# Minibinder variants against the GAF domain of rice ethylene receptor 2

The target was the GAF domain of ethylene receptor 2 from Oryza sativa subsp. japonica.

Target sequence: DRHTILYTTMVELSKTLELQNCAVWMPSESGSEMILTHQLRQMETEDSNSLSIAMDNPDVLEIKATKDAKVLAADSALGIASRGKLEAGPVAAIRMPMLKASNFKGGTPEVMETSYAILVLVLPEDGSLGWGEEELEIVEVVADQVAVAL

Starting binder sequence: NEDEEEEEEVEEFLERLARWADTSRSARLFYKFMTRLFERFGDDEEFIRLLLRLFRRFLRRRQ

Backbone model:
Amino acid sequence: DRHTILYTTMVELSKTLELQNCAVWMPSESGSEMILTHQLRQMETEDSNSLSIAMDNPDVLEIKATKDAKVLAADSALGIASRGKLEAGPVAAIRMPMLKASNFKGGTPEVMETSYAILVLVLPEDGSLGWGEEELEIVEVVADQVAVAL
Amino acid sequence: NEDEEEEEEVEEFLERLARWADTSRSARLFYKFMTRLFERFGDDEEFIRLLLRLFRRFLRRRQ
């Protein structure tokens, strides 16, 4: 099962890097916002409302523009929203391209709009890991290969 | 026996990765990640293909 493989891959990445949380943001249907759609670890979040960030937010634009993983600034809106109420350490984000599921429903794919997600990876405040080149390399390899499989 | 060949191929792959794990911290982290994946779904053909692609991609980035 493809979904199970993808989910499990992200879970094991989270364990390997000792992540406190991994949040998935996807563009809204209108394209005006990024919507928090998933979290790998269900932390006691106080965001019972849907969290959203404007598409023109500088952090969102920066992450959309590159395939590289980026360490977010401490005051990043995307990073703060992804942490919730957790005491968190450094945060990184990466763009993950995805195909829309419905673009194969009519037989031949006639419009292949590339969907994407932004993965936000949260390290714990008191952890021993940081976002060094080694940690980012693993994130980039996994995101790239998972995205191709989608 | 194609299923047996794939399992032997994965075992050889993991042994090579374990030897590479001593070469750097990123190799050790990647080895830990790959063995966790293999322990969870080592008999799933789609998963084995993903695992091999991840390894090849990781090696290309390092070399």
């Amino acid at each position: 099962d493809r979904h199970t493989i993808l989910y499990t891959t992200m879970v094991e990445l989270s364990k390997t890097l000792e992540l406190q949380n991994c949040a998935v943001w996807m563009p809204s249907e209108s394209g005006s916002e990024m919507i928090l759609t998933h979290q790998l670890r269900q932390m006691e979040t106080e965001d019972s409302n849907s969290l959203s960030i404007a598409m023109d937010n500088p952090d969102v634009l920066e992450i959309k523009a590159t395939k590289d993983a980026k360490v977010l600034a401490a005051d990043s809106a995307l990073g703060i929203a992804s942490r919730g109420k957790l005491e968190a350490g450094p945060v990184a984000a990466i763009r993950m391209p995805m195909l829309k599921a419905s673009n194969f429903k009519g037989g031949t794919p006639e419009v292949m709009e590339t969907s994407y997600a932004i993965l936000v990876l949260v390290l714990p405040e008191d952890g021993s890991l940081g976002w060094g080149e080694e940690e980012l390399e693993i994130v980039e390899v996994v995101a790239d290969q998972v995205a191709v499989a989608l | 026996n194609e299923d047996e060949e794939e399992e032997e191929e994965v075992e050889e792959f993991l042994e090579r990765l374990a030897r590479w794990a001593d070469t750097s911290r990123s190799a050790r982290l990647f080895y830990k990640f790959m063995t966790r994946l293999f322990e969870r779904f080592g008999d799933d053909e789609e998963f084995i293909r993903l695992l091999l692609r991840l390894f090849r991609r990781f090696l290309r980035r390092r070399q």

Every structure and every statement about binding here came from computation, not from experiment.

## Positions across the binder's helices

The first variant, R25->N + F41->H + R53->L + R62->H, altered binder helices 2 and 3. The starting design had no reliable placement on the target, so the old residues had no assignable partners. The variant was a poorer predicted binder and also lacked a placement, leaving the cause unclear.

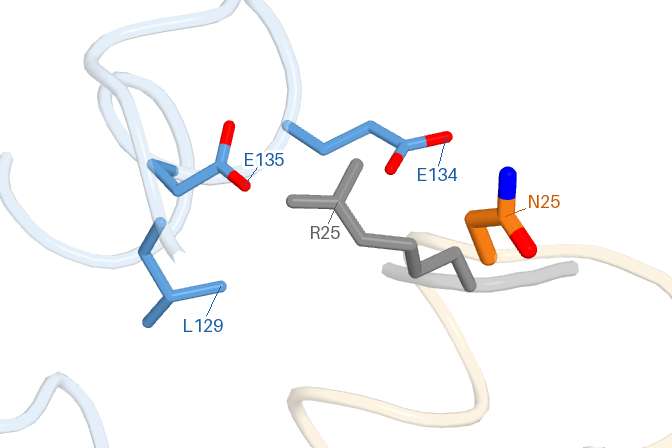
R25->N near target L129, E134 and E135, with the old side chain gray, the new one orange and the target's residues blue. Only one of the repeated predictions is pictured each time, with dashes for its possible hydrogen bonds; only those that persist from model to model count as bonds in the text.

F41->Y + R57->Y put a tyrosine into each of those helices. Predicted binding was essentially unchanged, and the binder's position remained uncertain.

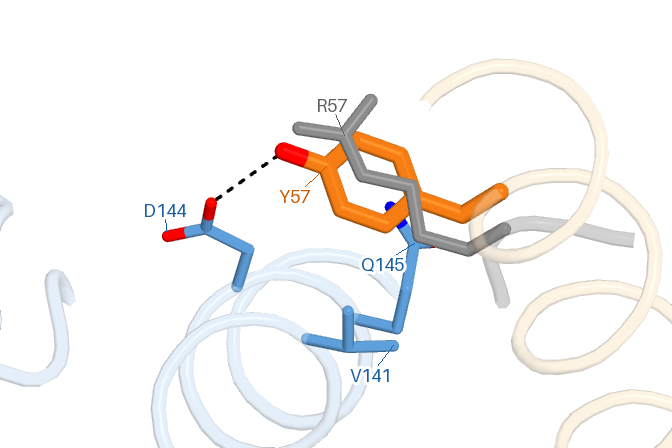
R57->Y beside target V141, D144 and Q145.

L29->E + L37->V + D44->N + R53->F changed two helix 2 leucines, a loop aspartate and a helix 3 arginine. Predicted affinity decreased. Trading leucine for a charged or smaller residue may have removed useful nonpolar surface, but no dependable model showed this.

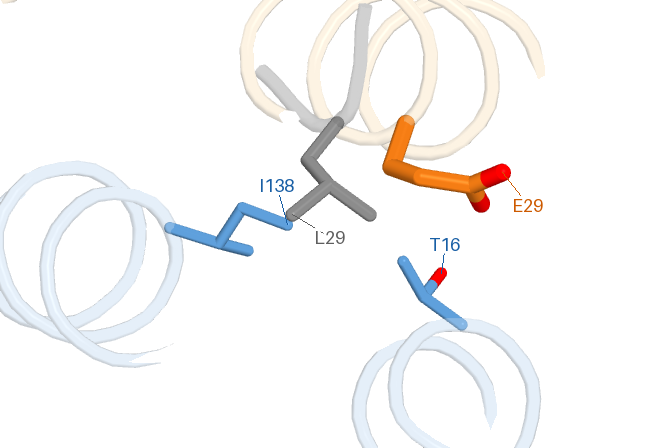
L29->E with target T16 and I138, the old binder laid onto the new pose.

S26->E + F33->Y added a charge and a hydroxyl to helix 2. The modelled interaction got weaker, with no trustworthy contacts to explain why.

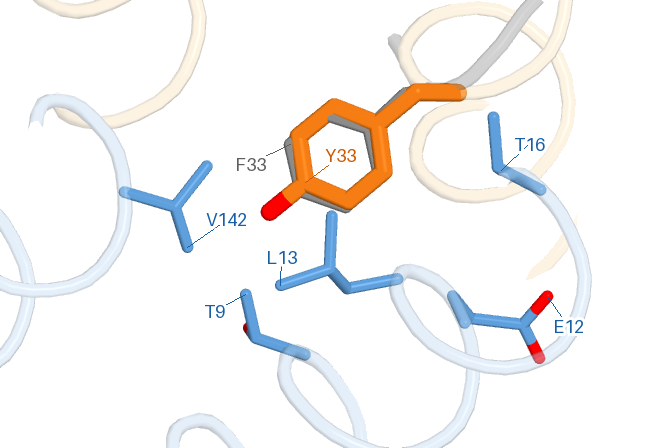
F33->Y among target T9, E12, L13, T16 and V142.

W20->R + S26->K introduced positive charges in helices 1 and 2. This variant was predicted to bind about as well as the start, again without a settled position.

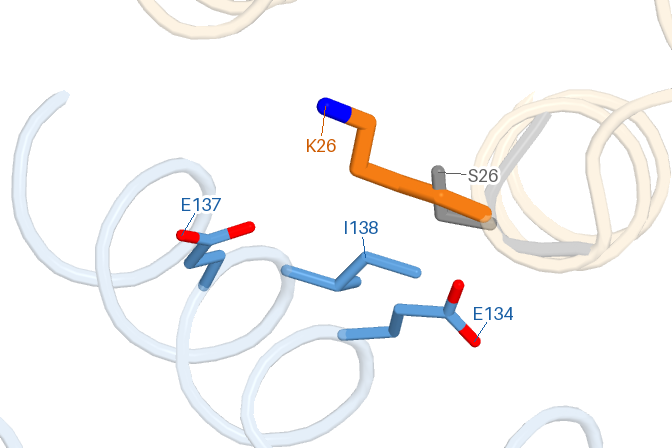
S26->K near target E134, E137 and I138.

F30->V + F47->V + R53->L + L54->W shrank two phenylalanines and made two further hydrophobic substitutions in helix 3. Predicted affinity stayed roughly level, and the docking was still unresolved.

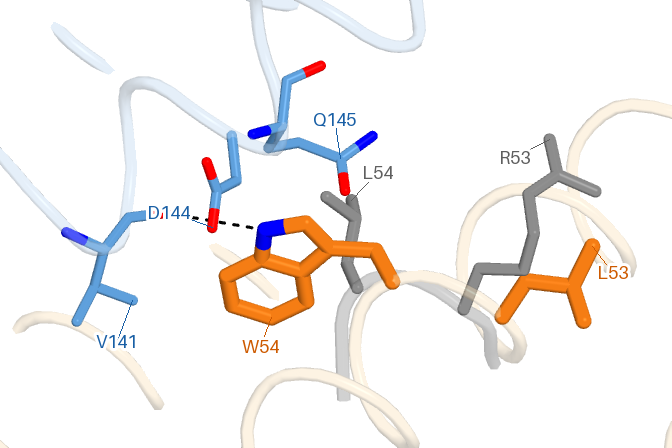
L54->W and R53->L with target V141, D144 and Q145, the old binder laid onto the new pose.

## Helix 2 and the start of helix 3

R36->N + F47->W replaced a helix 2 arginine and a helix 3 phenylalanine, neither with known partners. Predicted binding hardly moved, so the starting design remained the running best. Contacts could be assigned, however: W47 lay against target I5 and T8, and N36 grazed target E12 and T16.

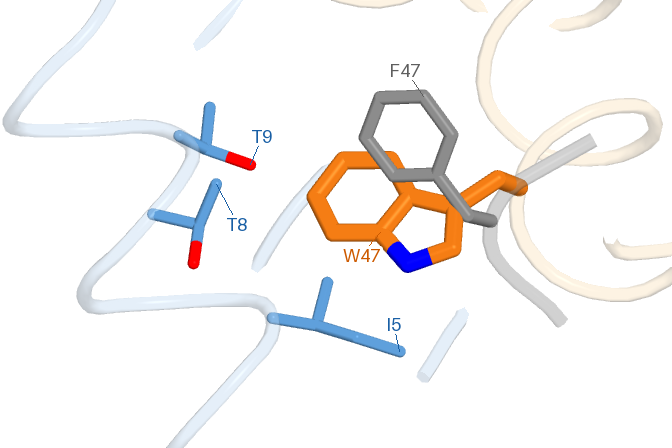
F47->W beside target I5, T8 and T9.

F30->L + F41->Y changed two helix 2 phenylalanines of the unplaced starting design. The variant was a far better predicted binder and became the running best. L30 lightly touched target I138, and Y41 rested on target T8. F41->Y had brought no gain alongside R57->Y, so the smaller, more flexible leucine may have helped the helix settle, though neither mutation was tested alone.

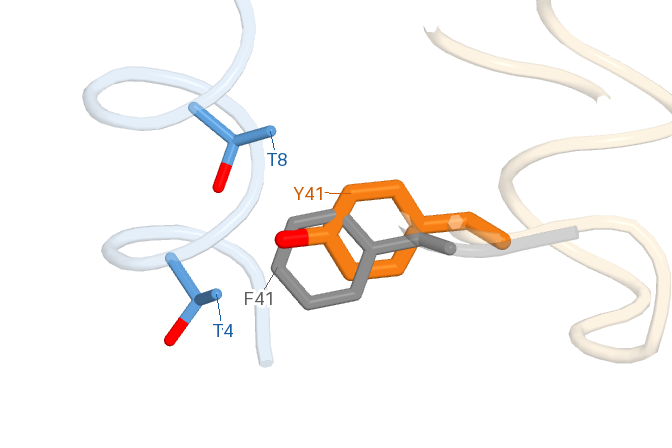
F41->Y with target T4 and T8.

## Helix 3 along target V141 to V146

In E6->Y + R57->S, the binder's E6 in helix 1 had no lasting contact, while R57 had lain against target V141 and Q145 and formed a salt bridge with target D144. Predicted binding was weaker. Y6 found no steady partner, S57 kept only Q145, and binder F58 lost target E137 and I138. Serine's short, neutral side chain could not replace the bridge, which may have contributed.

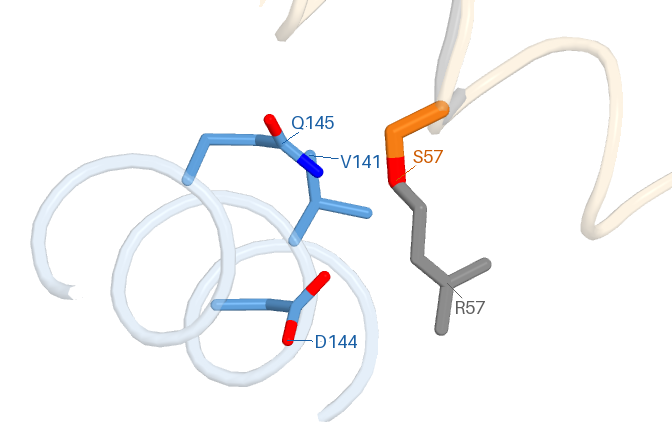
R57->S beside target V141, D144 and Q145.

L54->I + R57->S paired the same arginine replacement with a change at L54, which had sat against target V141, V142 and Q145. Predicted affinity held about steady, and neither mutation was kept. I54 lost V142, the D144 bridge disappeared again, and binder R53 lost its hydrogen bonds to Q145. Meanwhile binder K32 gained a salt bridge to target E18, and binder L50 and R53 reached target V146 and A149, respectively. These gains may have offset the losses, suggesting that the D144 bridge was dispensable in some settings.

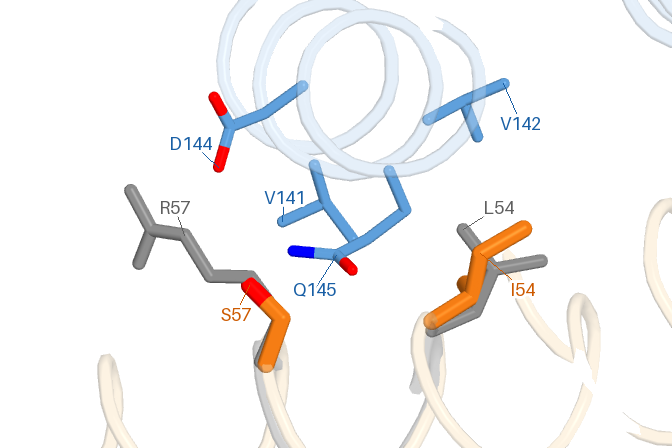
L54->I and R57->S with target V141, V142, D144 and Q145.

E12->A + E39->A + L50->F + L54->I combined two binder glutamates that lacked steady contacts with two leucines: L50 had touched only target Q145, and L54 target V141, V142 and Q145. The modelled interaction got stronger, and all four mutations entered the running best. F50 spanned target I5, Q145 and V146, I54 kept the leucine's partners, and the alanines made no stable contact. Binder L37 and F47 gained target T8 and T4, respectively, although some contacts were lost, including binder R36's salt bridge to target E12. The larger ring plausibly helped by joining two target segments, but shedding negative charge near an acidic target could also have mattered.

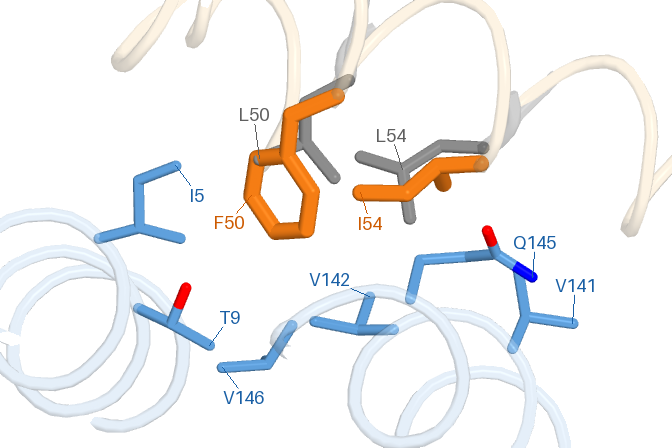
L50->F and L54->I among target I5, T9, V141, V142, Q145 and V146.

## Around target E137 and I138

S26->V + L30->F altered the helix 2 serine that hydrogen-bonded to target E137 and the leucine resting on target I138. Predicted affinity decreased sharply. V26 touched target E134 and E137 without the hydrogen bond, and F30 reached target I138 and V141, while binder L37 lost target T8 and binder F58 lost E137. The missing hydroxyl or the bulkier ring may have unsettled the fit.

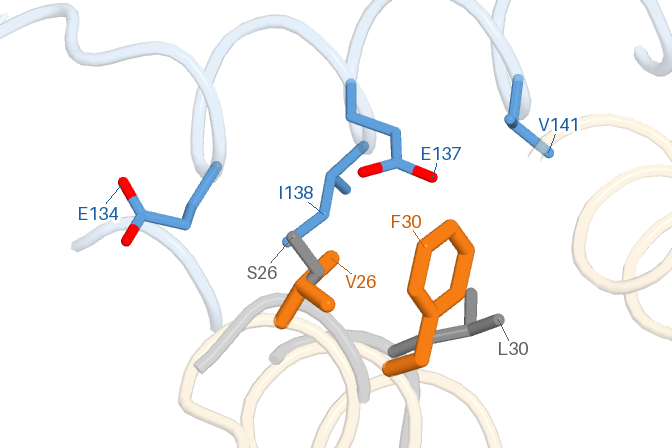
S26->V and L30->F with target E134, E137, I138 and V141.

S26->K + R57->Q replaced that same serine and the arginine contacting target V141 and D144. The variant was predicted to bind worse. K26 formed a salt bridge with target E137 and touched E134, while Q57 kept V141 and hydrogen-bonded to D144 and Q145. Yet binder L37, R53 and I54 lost target T8, V148 and V142, respectively. The new polar contacts apparently did not make up for looser packing and the lost D144 bridge.

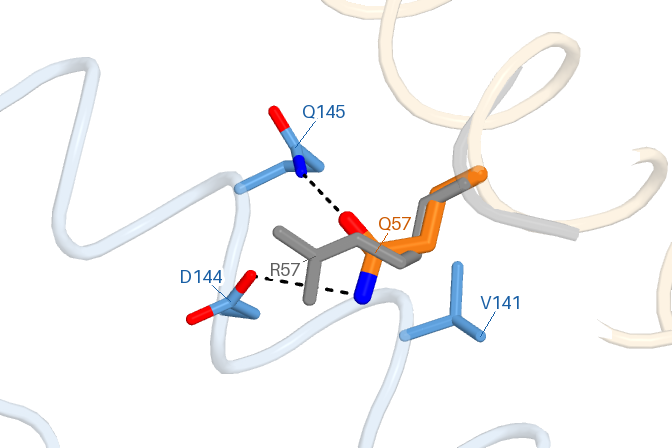
R57->Q beside target V141, D144 and Q145.

L29->A + L30->F + R53->Q + R61->H touched both contacting helices. L29 had nestled among target T16, L17, E134, E135 and I138, with L30 also on I138. R53 had hydrogen-bonded to target Q145 and leaned on V148, and R61 had formed salt bridges with target E137 and E140. Predicted binding was much weaker, and no reliable placement survived. Removing a well-surrounded leucine and two positive charges together was probably too costly, and the ring at 30 may have added strain.

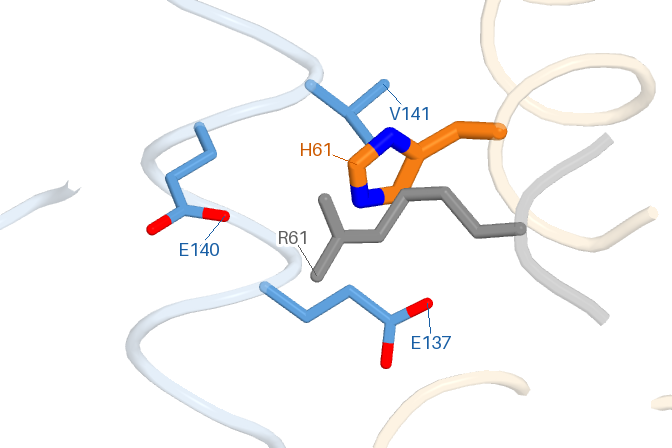
R61->H with target E137, E140 and V141.

## The helix 3 arginines and their neighbours

F50->R + R53->E + R57->I + R61->L replaced the ring spanning target I5, Q145 and V146, plus the arginines engaging target Q145, D144 and the E137/E140 pair. This was a far poorer predicted binder, with no dependable docking. The mutations likely mismatched the surface, putting charge on a largely nonpolar patch and hydrophobic groups opposite acids.

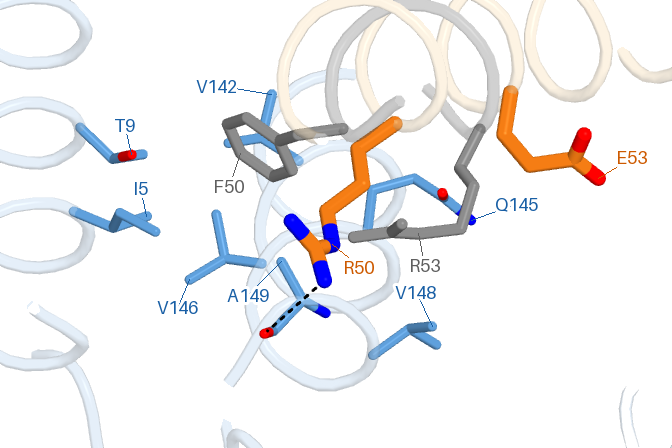
F50->R and R53->E among target I5, T9, V142, Q145, V146, V148 and A149.

R53->E + F58->L changed the arginine on target Q145 and V148 and the phenylalanine against target E137. The modelled interaction got much weaker, and the binder's position became uncertain. Glutamate could not donate arginine's hydrogen bonds and may have been repelled by the acidic target helix, though the lost ring could share the blame.

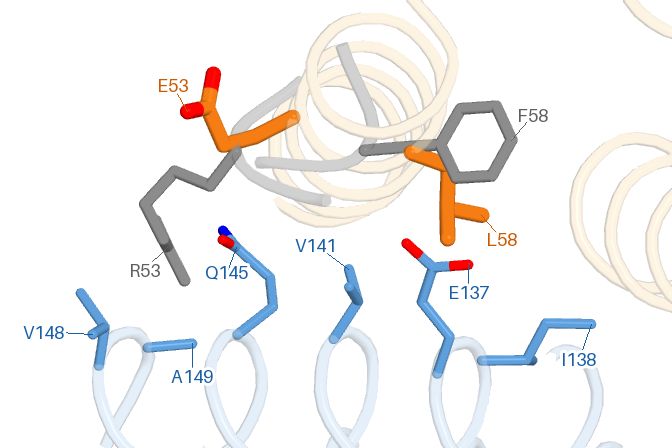
R53->E and F58->L with target E137, I138, V141, Q145, V148 and A149.

In L30->Y + R36->K + I54->R + R61->L, L30 had touched target I138, R36 target E12, and I54 target V141, V142 and Q145, while R61 had bridged target E137 and E140. Predicted affinity decreased steeply, leaving no credible placement. Likely causes included a charge against the two valines, the lost salt bridges and an aromatic ring at 30.

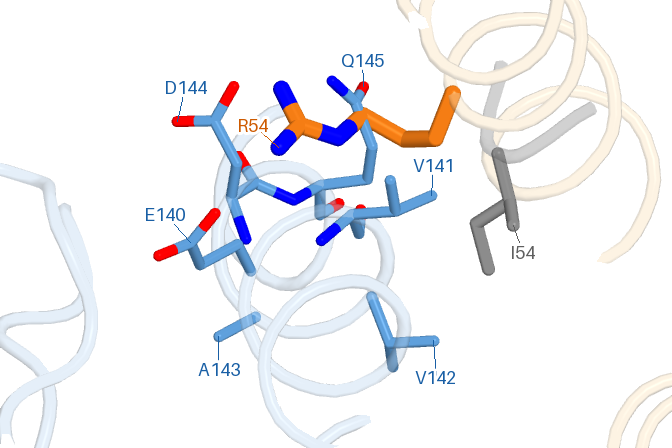
I54->R with target E140, V141, V142, A143, D144 and Q145, the variant laid onto the earlier design's pose.

R53->P + R61->K replaced the hydrogen-bond donor to target Q145 and the partner of target E137 and E140. The variant was predicted to bind far worse. P53 still touched Q145 but lost the hydrogen bond and target V148. K61 bridged only E140 and touched target V141, and binder R62 also lost its E137 bridge. New hydrogen bonds to Q145 from binder R57 and the F50 backbone did not compensate. Proline may have distorted helix 3, and lysine offered fewer hydrogen-bond donors than arginine.

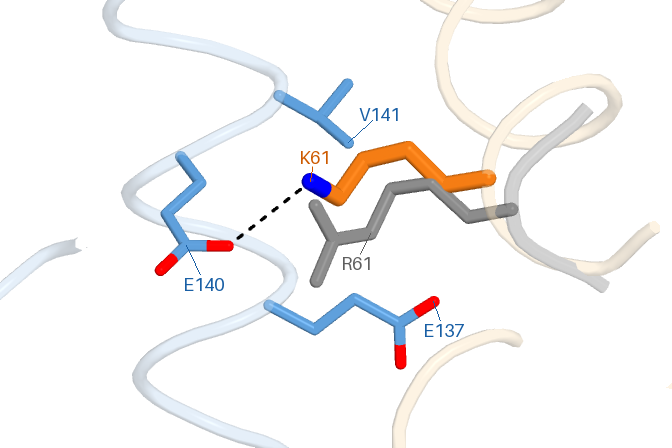
R61->K beside target E137, E140 and V141.

## Helix 2 opposite target T8 and E12

T35->A + L37->I changed a threonine without a steady partner and a leucine lying against target T8 and E12. Predicted affinity increased, and both mutations were kept. I37 had the same partners, and A35 had none. The salt bridge to target E12 passed from binder R40 to R36, and R40 no longer sat close to the like-charged target K15. That rearrangement or alanine's helix preference may have helped, but the contacts did not clearly explain the gain.

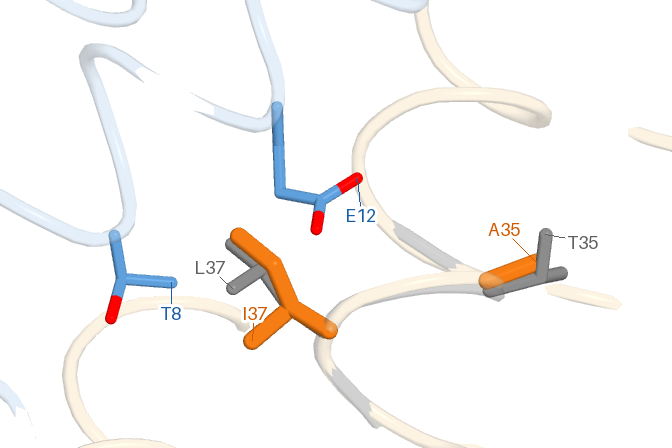
L37->I and T35->A with target T8 and E12.

## What this target wants from a binder

The best design overall carried E12->A + F30->L + T35->A + L37->I + E39->A + F41->Y + L50->F + L54->I. It was predicted to bind far better than the start, with a confidently modelled interface.

Final binder sequence: NEDEEEEEEVEAFLERLARWADTSRSARLLYKFMARIFARYGDDEEFIRFLLRIFRRFLRRRQ

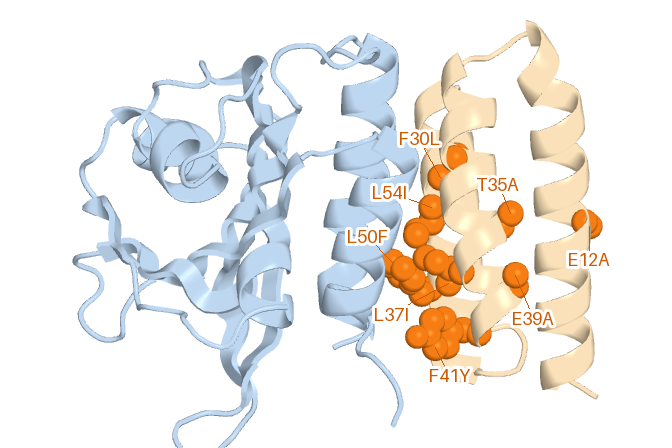
The whole final complex, with the target pale blue, the binder pale orange and side chains that differ from the start as orange spheres.

The predictions favored a hydrophobic core supplied by binder helices 2 and 3, although no mutation was tested singly. In helix 2, L29 and L30 covered target I138, F33 sat among target T9, E12, L13, T16 and V142, and I37 and Y41 met target T8. In helix 3, F47 and F50 covered target I5, with F50 extending to V146, and I54 met target V142.

Around that core, the predictions favored positive and hydrogen-bonding side chains: binder R25 for target E135, S26 for E137, R36 for E12, R53 for Q145, R57 for D144, R61 for E137 and E140, and R62 for E137. Alanine was acceptable at the non-contacting binder positions 12, 35 and 39.

The predictions argued against variants with an aromatic ring at binder position 30, a charge or alanine at 29, a charge at 50 or 54, glutamate or proline at 53, or any tested replacement of R61.